Sequence variants of an antibody Fv against excisionase

The target was excisionase: MAQVIFNEEWVVEERLTARTGLDNRQIEKYRQGCWIEGVHFKRVSPSGEKTLRGITWYNYPKINQMIQDA

The starting Fv, with VH and VL each numbered sequentially, was: VH: QVQLVQSGAEVKKPGSSVKVSCKASGGTLDFSPVSWVRQAPGQGLEYLGYIMVGADFTNYNEKFKGRVTITADKSTSTAYMELSSLRSEDTAVYYCARLNLNARSPNYNTMVWGQGTMVTVSS VL: DVVMTQSPLSLPVTLGQPASISCRSSQSLVDQFGVTWLNWFQQRPGQSPRRLIYKASNRASGVPDRFSGSGSGTDFTLKISRVEAEDVGVYYCMQKRGFPQTFGQGTKLEIK

Predicted structure:
Amino acid sequence: MAQVIFNEEWVVEERLTARTGLDNRQIEKYRQGCWIEGVHFKRVSPSGEKTLRGITWYNYPKINQMIQDA
Amino acid sequence: QVQLVQSGAEVKKPGSSVKVSCKASGGTLDFSPVSWVRQAPGQGLEYLGYIMVGADFTNYNEKFKGRVTITADKSTSTAYMELSSLRSEDTAVYYCARLNLNARSPNYNTMVWGQGTMVTVSS
Amino acid sequence: DVVMTQSPLSLPVTLGQPASISCRSSQSLVDQFGVTWLNWFQQRPGQSPRRLIYKASNRASGVPDRFSGSGSGTDFTLKISRVEAEDVGVYYCMQKRGFPQTFGQGTKLEIK
């Protein structure tokens, strides 16, 4: 391999929507239905606590791979 | 493990339409693409398109230019492929195939094919 | 459309011997994240296709380890280390990098 490519890029929902074309309803259905926390998404709070008030971040390369495999 | 059962063989006249069904049994089609592929007698494989079930997303091979429509009924776990304005060169076995993309499924990344549906177009 | 070219188109093999099938694409099948979108399928006589290999080198569930895939970019190979009678059929490569997915012409494997 002449080049190392890093495949991790965590984005907030607005960026995921813009890059993938998924809307908020579809993202929620995937998150609740078939995506895995720690793999496809994670919750991050400003204080570092894992709470429901945290912001959800999405693994864009991993989700794009699912879309490409469709 | 899901099984895909397709509707029976059809004989059609040129200019008409055919709608082939693909029913999942032993599981759901949710969060999984269902693809349609055809094979003319003695020939290779040709891709028509897919539907991501439950997501209102389809993609069609432009070769068929609006003649193909792929739909699904989530309540019956059935996908459909309709091909209109049939020609003799549309004579083929039509297959559905499902790739399980549900990351929570123990059968993630498995692919299952229907048995095929022969469509014969003749005058 | 991405053109997929297989060779040979007919492959007579002695039982127990290795077999090798080549597939070449008109464009690179590697995406921006380094994933290679090349699949191999087997179609036994009178049956539906069956996926053997995905993403160039990964065996699908239930596929015997005598099947292996290799290659990257535009040049790919399916190998069978010891051909068995049940391996008779037609083998197709398929690219999934660009829509529509496209297949090679097929390679018919026969026992001679």

All structures and outcomes described here were computed predictions, and none was measured in a laboratory.

The first mutant combined R to M at position 104 of VH with K to D at position 55 of VL. These edits were predicted to weaken binding greatly. VH R104, in CDR-H3, had hydrogen-bonded to the backbone of target R31, Q32 and W35, while VL K55 had bonded to target Q65. The mutant could not be placed reliably. Losing two positively charged donors was a plausible cause, although their effects could not be separated. The starting design remained the incumbent.

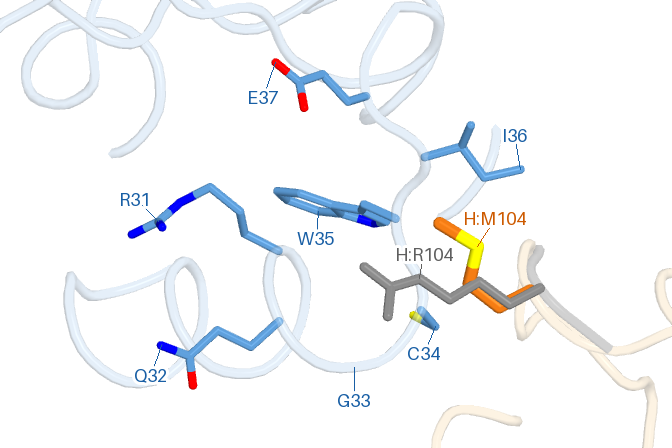
VH R to M at position 104, overlaid on the earlier pose near target R31, Q32 and W35, with the old side chain gray, the new one orange and target residues blue. These views use one predicted model apiece and draw its polar contacts as dashes; a bond that most other predictions lack is treated as absent in the text.

In the mutant with N to L at position 102 of VH, predicted recognition of the target was far poorer. The asparagine had rested against target C34, whereas leucine yielded no dependable complex. Since the two are similar in size, the polar amide may have helped to shape CDR-H3.

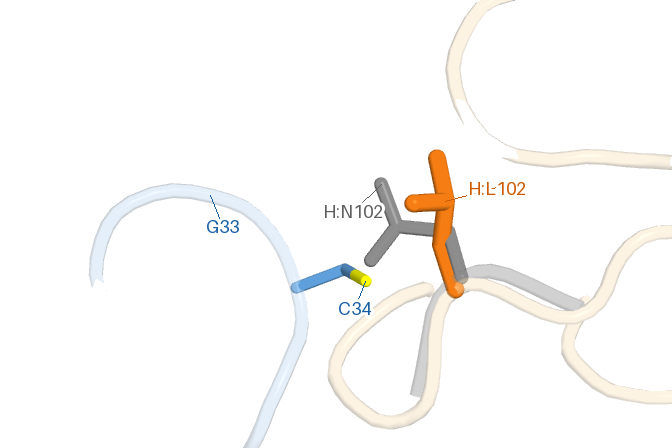
VH N to L at position 102, overlaid on the earlier pose beside target G33 and C34.

The model suggested that G to A at position 54 and A to G at position 103, both in VH, left affinity much lower than before. VH G54 had only grazed target K29, and VH A103 had lain against target I36. No convincing arrangement survived. Glycine at 103 removed a methyl group and may have loosened the loop, but the pairing left the cause uncertain.

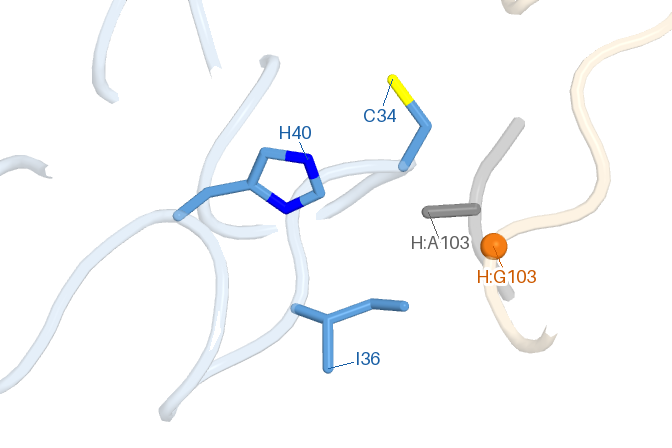
VH A to G at position 103, with target C34, I36 and H40.

When modelled with the target, the mutant with R to Q at position 104 of VH bound far less favorably than the incumbent, and its placement was uncertain. Glutamine can donate hydrogen bonds, but it is shorter than arginine and neutral, so polarity alone appeared insufficient for this stretch of target backbone.

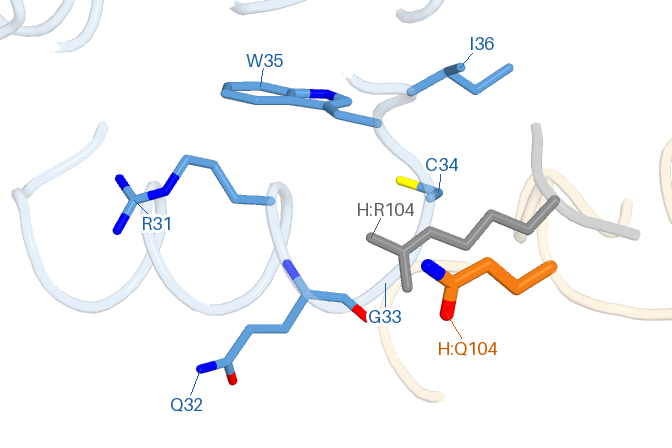
VH R to Q at position 104, with target residues R31 to I36.

With R to L at position 104 of VH, the computed interaction was severely undermined. Arginine had both bonded to the backbone and leaned on target G33 and C34, and leucine gave no trustworthy complex. A hydrocarbon side chain presumably had little to offer the carbonyl oxygens there.

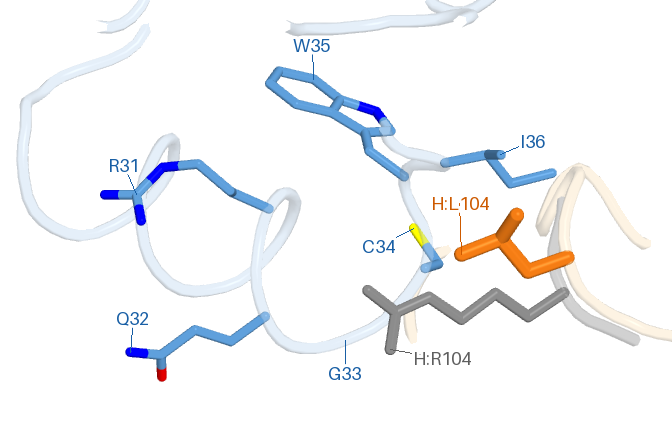
VH R to L at position 104, overlaid on the earlier pose near target residues R31 to I36.

Carrying G to A at position 54 and F to I at position 57 of VH, the binder was expected to attach more firmly. Where glycine had hardly reached target K29, VH A54 sat against both K29 and Y30, and the backbone of VH A55 gained a hydrogen bond to target Y30. Neither residue at VH 57 made a lasting target contact. The contacts thus pointed to a closer fit of the alanine against the target helix, although it was never tested alone. Both CDR-H2 edits entered the incumbent.

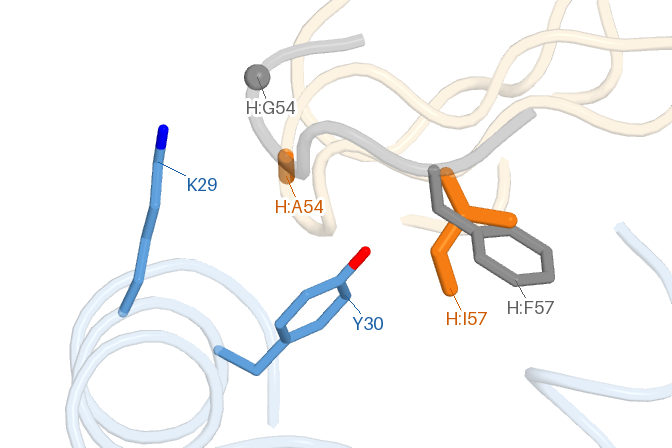
VH G to A at position 54 and F to I at position 57, with target K29 and Y30.

Together, A to G at position 103 of VH and V to F at position 35 of VL weakened predicted binding sharply. In the incumbent, VH A103 touched target I36 and shared a backbone hydrogen bond with target C34, while VL V35 met target Q65. The mutant had no well-defined binding mode. Phenylalanine may have crowded its site, but both mutants containing VH G103 had fared badly, which cast suspicion on the glycine.

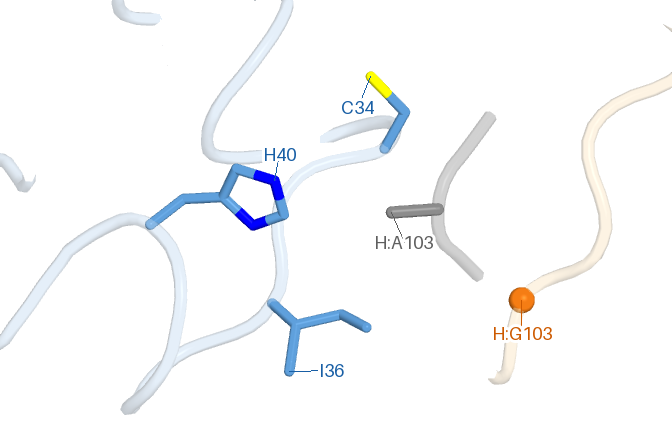
VH A to G at position 103, overlaid on the earlier pose near target C34, I36 and H40.

In the mutant with Q to R at position 101 of VL, modelled recognition was better. The CDR-L3 glutamine had merely brushed target A70, whereas arginine hydrogen-bonded to the backbone of target Q68 and A70. Its length and positive charge probably suited the oxygen atoms at the end of the target chain. This mutant became the incumbent.

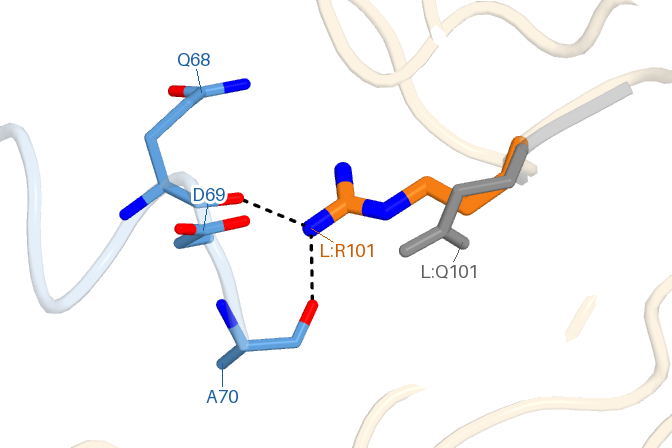
VL Q to R at position 101, with target Q68, D69 and A70.

The model indicated that Y to G at position 54 and G to Y at position 98, both in VL, left affinity far lower. Framework residue VL Y54 had no persistent target contact, and VL G98 only skimmed target Q68. With no credible complex for the mutant, the contacts explained little. Lost support beneath the loops and crowding within CDR-L3 were both possible.

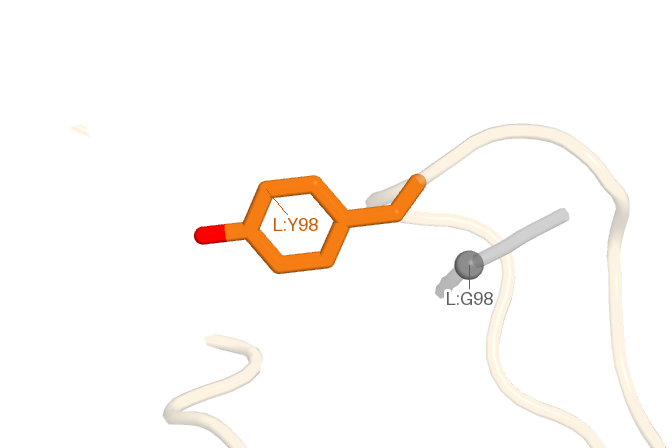
VL G to Y at position 98, with no target residue near enough to be drawn.

In the computed complex, the mutant with Y to I at position 108 of VH bound much less favorably than the incumbent. Neither side chain consistently touched the target, so direct contacts did not account for the loss. The aromatic ring may have braced CDR-H3.

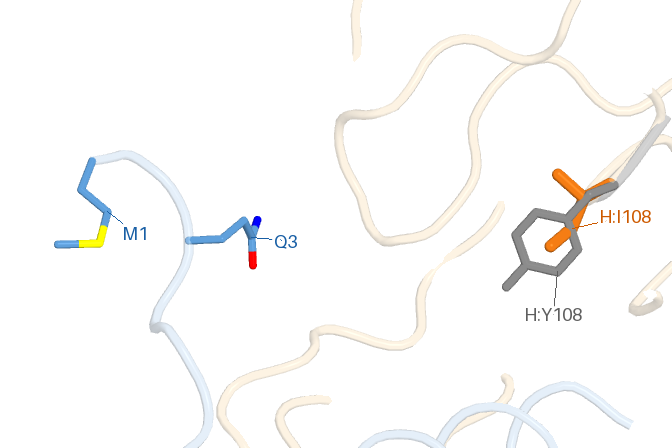
VH Y to I at position 108, with target M1 and Q3.

Owing to F to K at position 31 and N to W at position 107 of VH, the predicted interaction was badly undermined. VH F31, in CDR-H1, had covered target K29, Y30, G33 and C34, of which lysine kept only G33 and C34. VH 107 had no stable target contact before or after. The binder shifted, parting VH A54 from target Y30 and VH N102 from target C34, and breaking the bond between VH A55 and target Q26. Loss of the ring offered the more direct explanation, though tryptophan may have contributed.

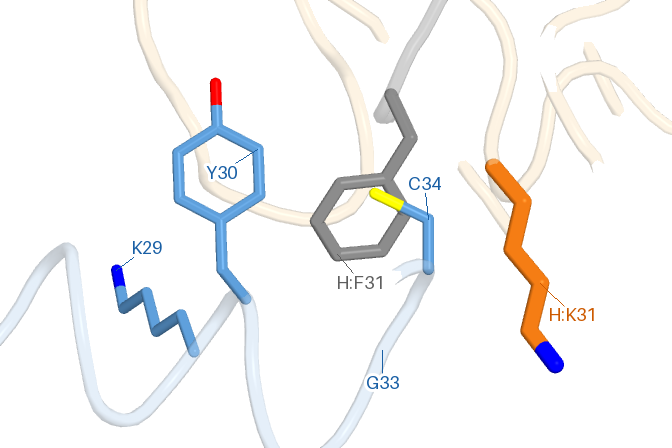
VH F to K at position 31, with target K29, Y30, G33 and C34.

With P to A at position 33 of VH, the binder was predicted to attach more firmly. Alanine retained the contact that proline had made with target A70. Elsewhere, VH A55 settled against target Q26, while VH M52 lost target Y30 and M66, and VH L101 lost target D69. These exchanges did not clearly explain the gain, though removing proline may have let CDR-H1 relax. The edit was carried forward.

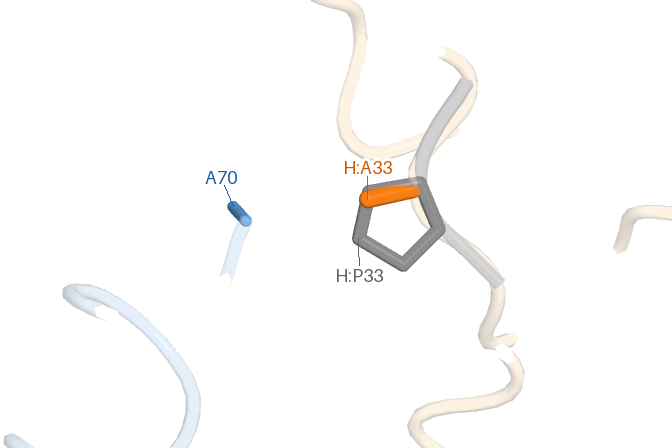
VH P to A at position 33, with target A70.

The edit F to S at position 33 of VL left predicted binding essentially unchanged. The ring had lain across target Y60, P61 and N64, whereas serine made only glancing contact with target I5, N7 and P61, and VL V35 came away from target Q65. This aromatic patch apparently contributed little. The incumbent was retained.

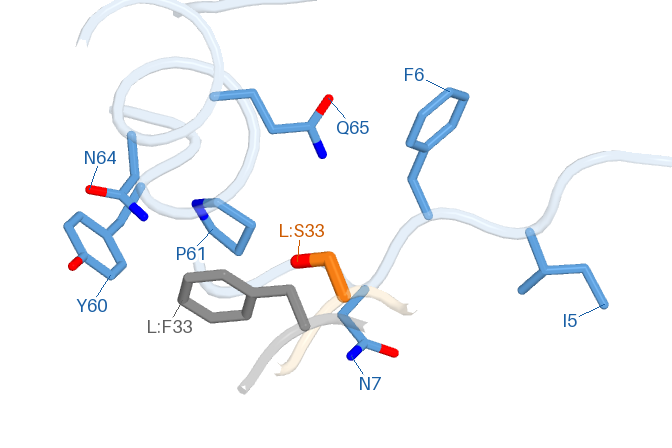
VL F to S at position 33, with target residues including I5, N7, Y60, P61 and N64.

In the mutant with F to R at position 31 of VH, computed recognition was much poorer. Arginine bonded to the backbone of target C34 and touched I36, but abandoned target K29, Y30 and G33. Target K29 also lost its salt bridge with VH D30 and its contact with VH A54, while VH M52 traded target I67 for Y30, C34 and M66. As with lysine, a flexible cation seemed a poor substitute for a flat ring against this helix.

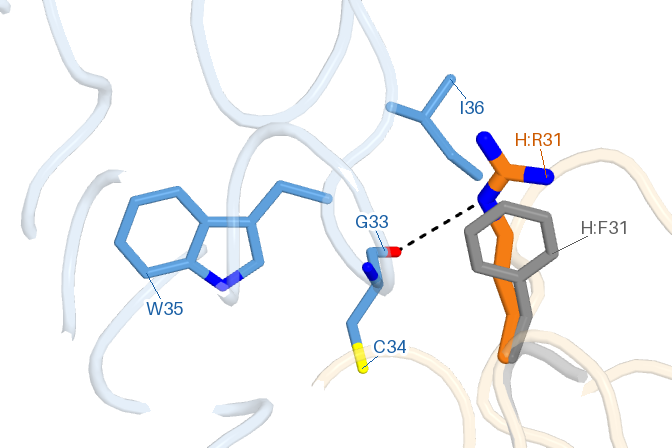
VH F to R at position 31, with the old binder overlaid on the new pose near target residues G33 to I36.

The model suggested that Y to F at position 50 of VH and V to L at position 35 of VL left affinity about where it was. The new residues kept their respective contacts with target A70 and Q65, and VL K55 gained packing against Q65. The tyrosine hydroxyl appeared dispensable and the larger aliphatic residue tolerable, but neither edit was adopted.

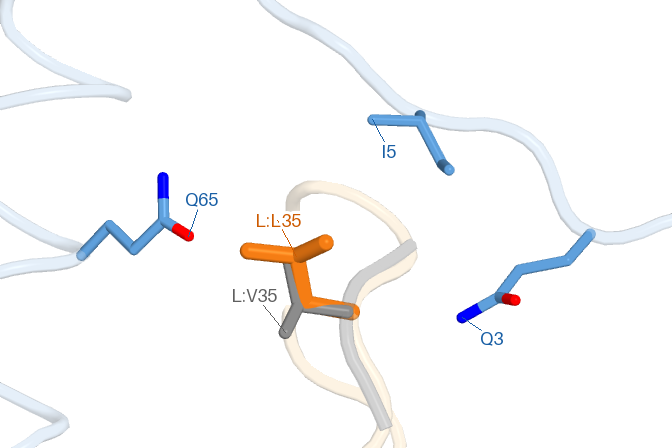
VL V to L at position 35, with target Q3, I5 and Q65.

In the modelled complex, the mutant with L to M at position 101 of VH bound about as favorably as the incumbent, which stayed in place. Methionine preserved the contact with target M66 and also reached target A70. Either hydrophobic side chain seemed to fill this site adequately.

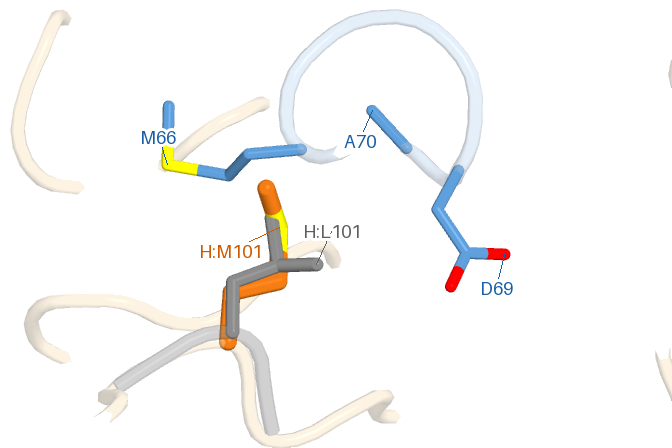
VH L to M at position 101, with target M66, D69 and A70.

After R to K at position 104 of VH, the predicted interaction was largely undisturbed. Lysine kept the hydrogen bond to the backbone of target Q32 and the packing against C34, while giving up arginine's other contacts. Set beside the neutral replacements, this implied that a long, positively charged side chain mattered more than the full set of bonds. The edit was not carried forward.

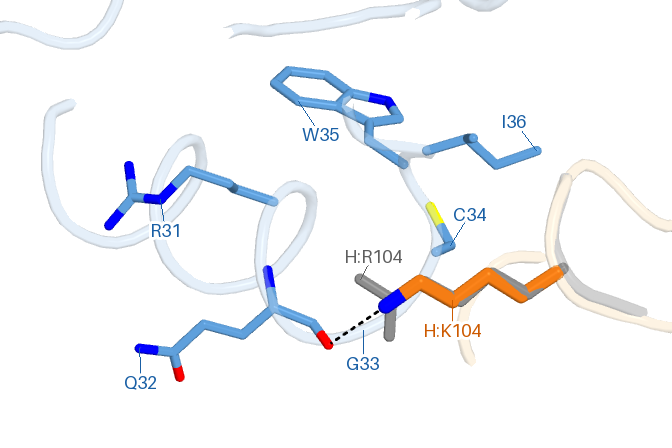
VH R to K at position 104, with target residues R31 to I36.

The best design overall carried P to A at position 33, G to A at position 54 and F to I at position 57 in VH, together with Q to R at position 101 in VL. Its interface was modelled with confidence, and it was predicted to bind far better than the start.

Its sequence was: VH: QVQLVQSGAEVKKPGSSVKVSCKASGGTLDFSAVSWVRQAPGQGLEYLGYIMVAADITNYNEKFKGRVTITADKSTSTAYMELSSLRSEDTAVYYCARLNLNARSPNYNTMVWGQGTMVTVSS VL: DVVMTQSPLSLPVTLGQPASISCRSSQSLVDQFGVTWLNWFQQRPGQSPRRLIYKASNRASGVPDRFSGSGSGTDFTLKISRVEAEDVGVYYCMQKRGFPRTFGQGTKLEIK

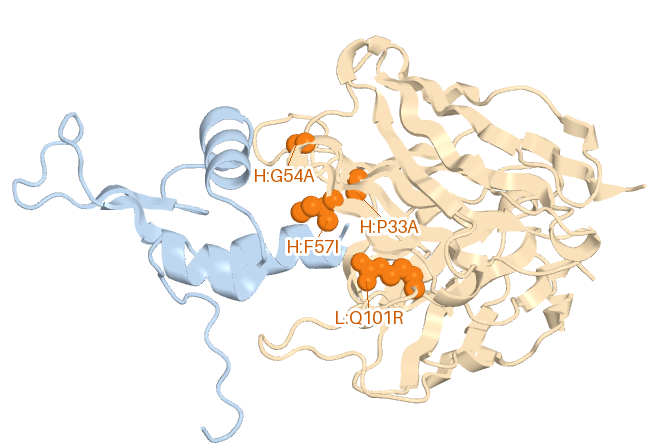
The whole final complex, with the target pale blue, the binder pale orange and side chains that differ from the start as orange spheres.

Taken together, the predictions favored a binder that held two regions of excisionase. Along target Q26 to I36, they preferred an aromatic ring at VH 31, asparagine at VH 102, and arginine or lysine at VH 104 facing the target backbone. Alanine was favored at VH 54 and 103, on the evidence of paired edits only. Along target Q65 to A70, they preferred arginine at VL 101 and alanine at VH 33, and accepted leucine or methionine at VH 101. VL W37 and the salt bridge from VL K96 to target D69 also served this region, although neither was varied.

VL 33 tolerated serine, and VH 50 and VL 35 accepted conservative edits without benefit. The predictions argued against neutral residues at VH 104, cations at VH 31, leucine at VH 102 and probably glycine at VH 103. They also counselled care at VH Y108 and the jointly edited VL Y54 and G98, where edits were costly despite little or no contact with the target.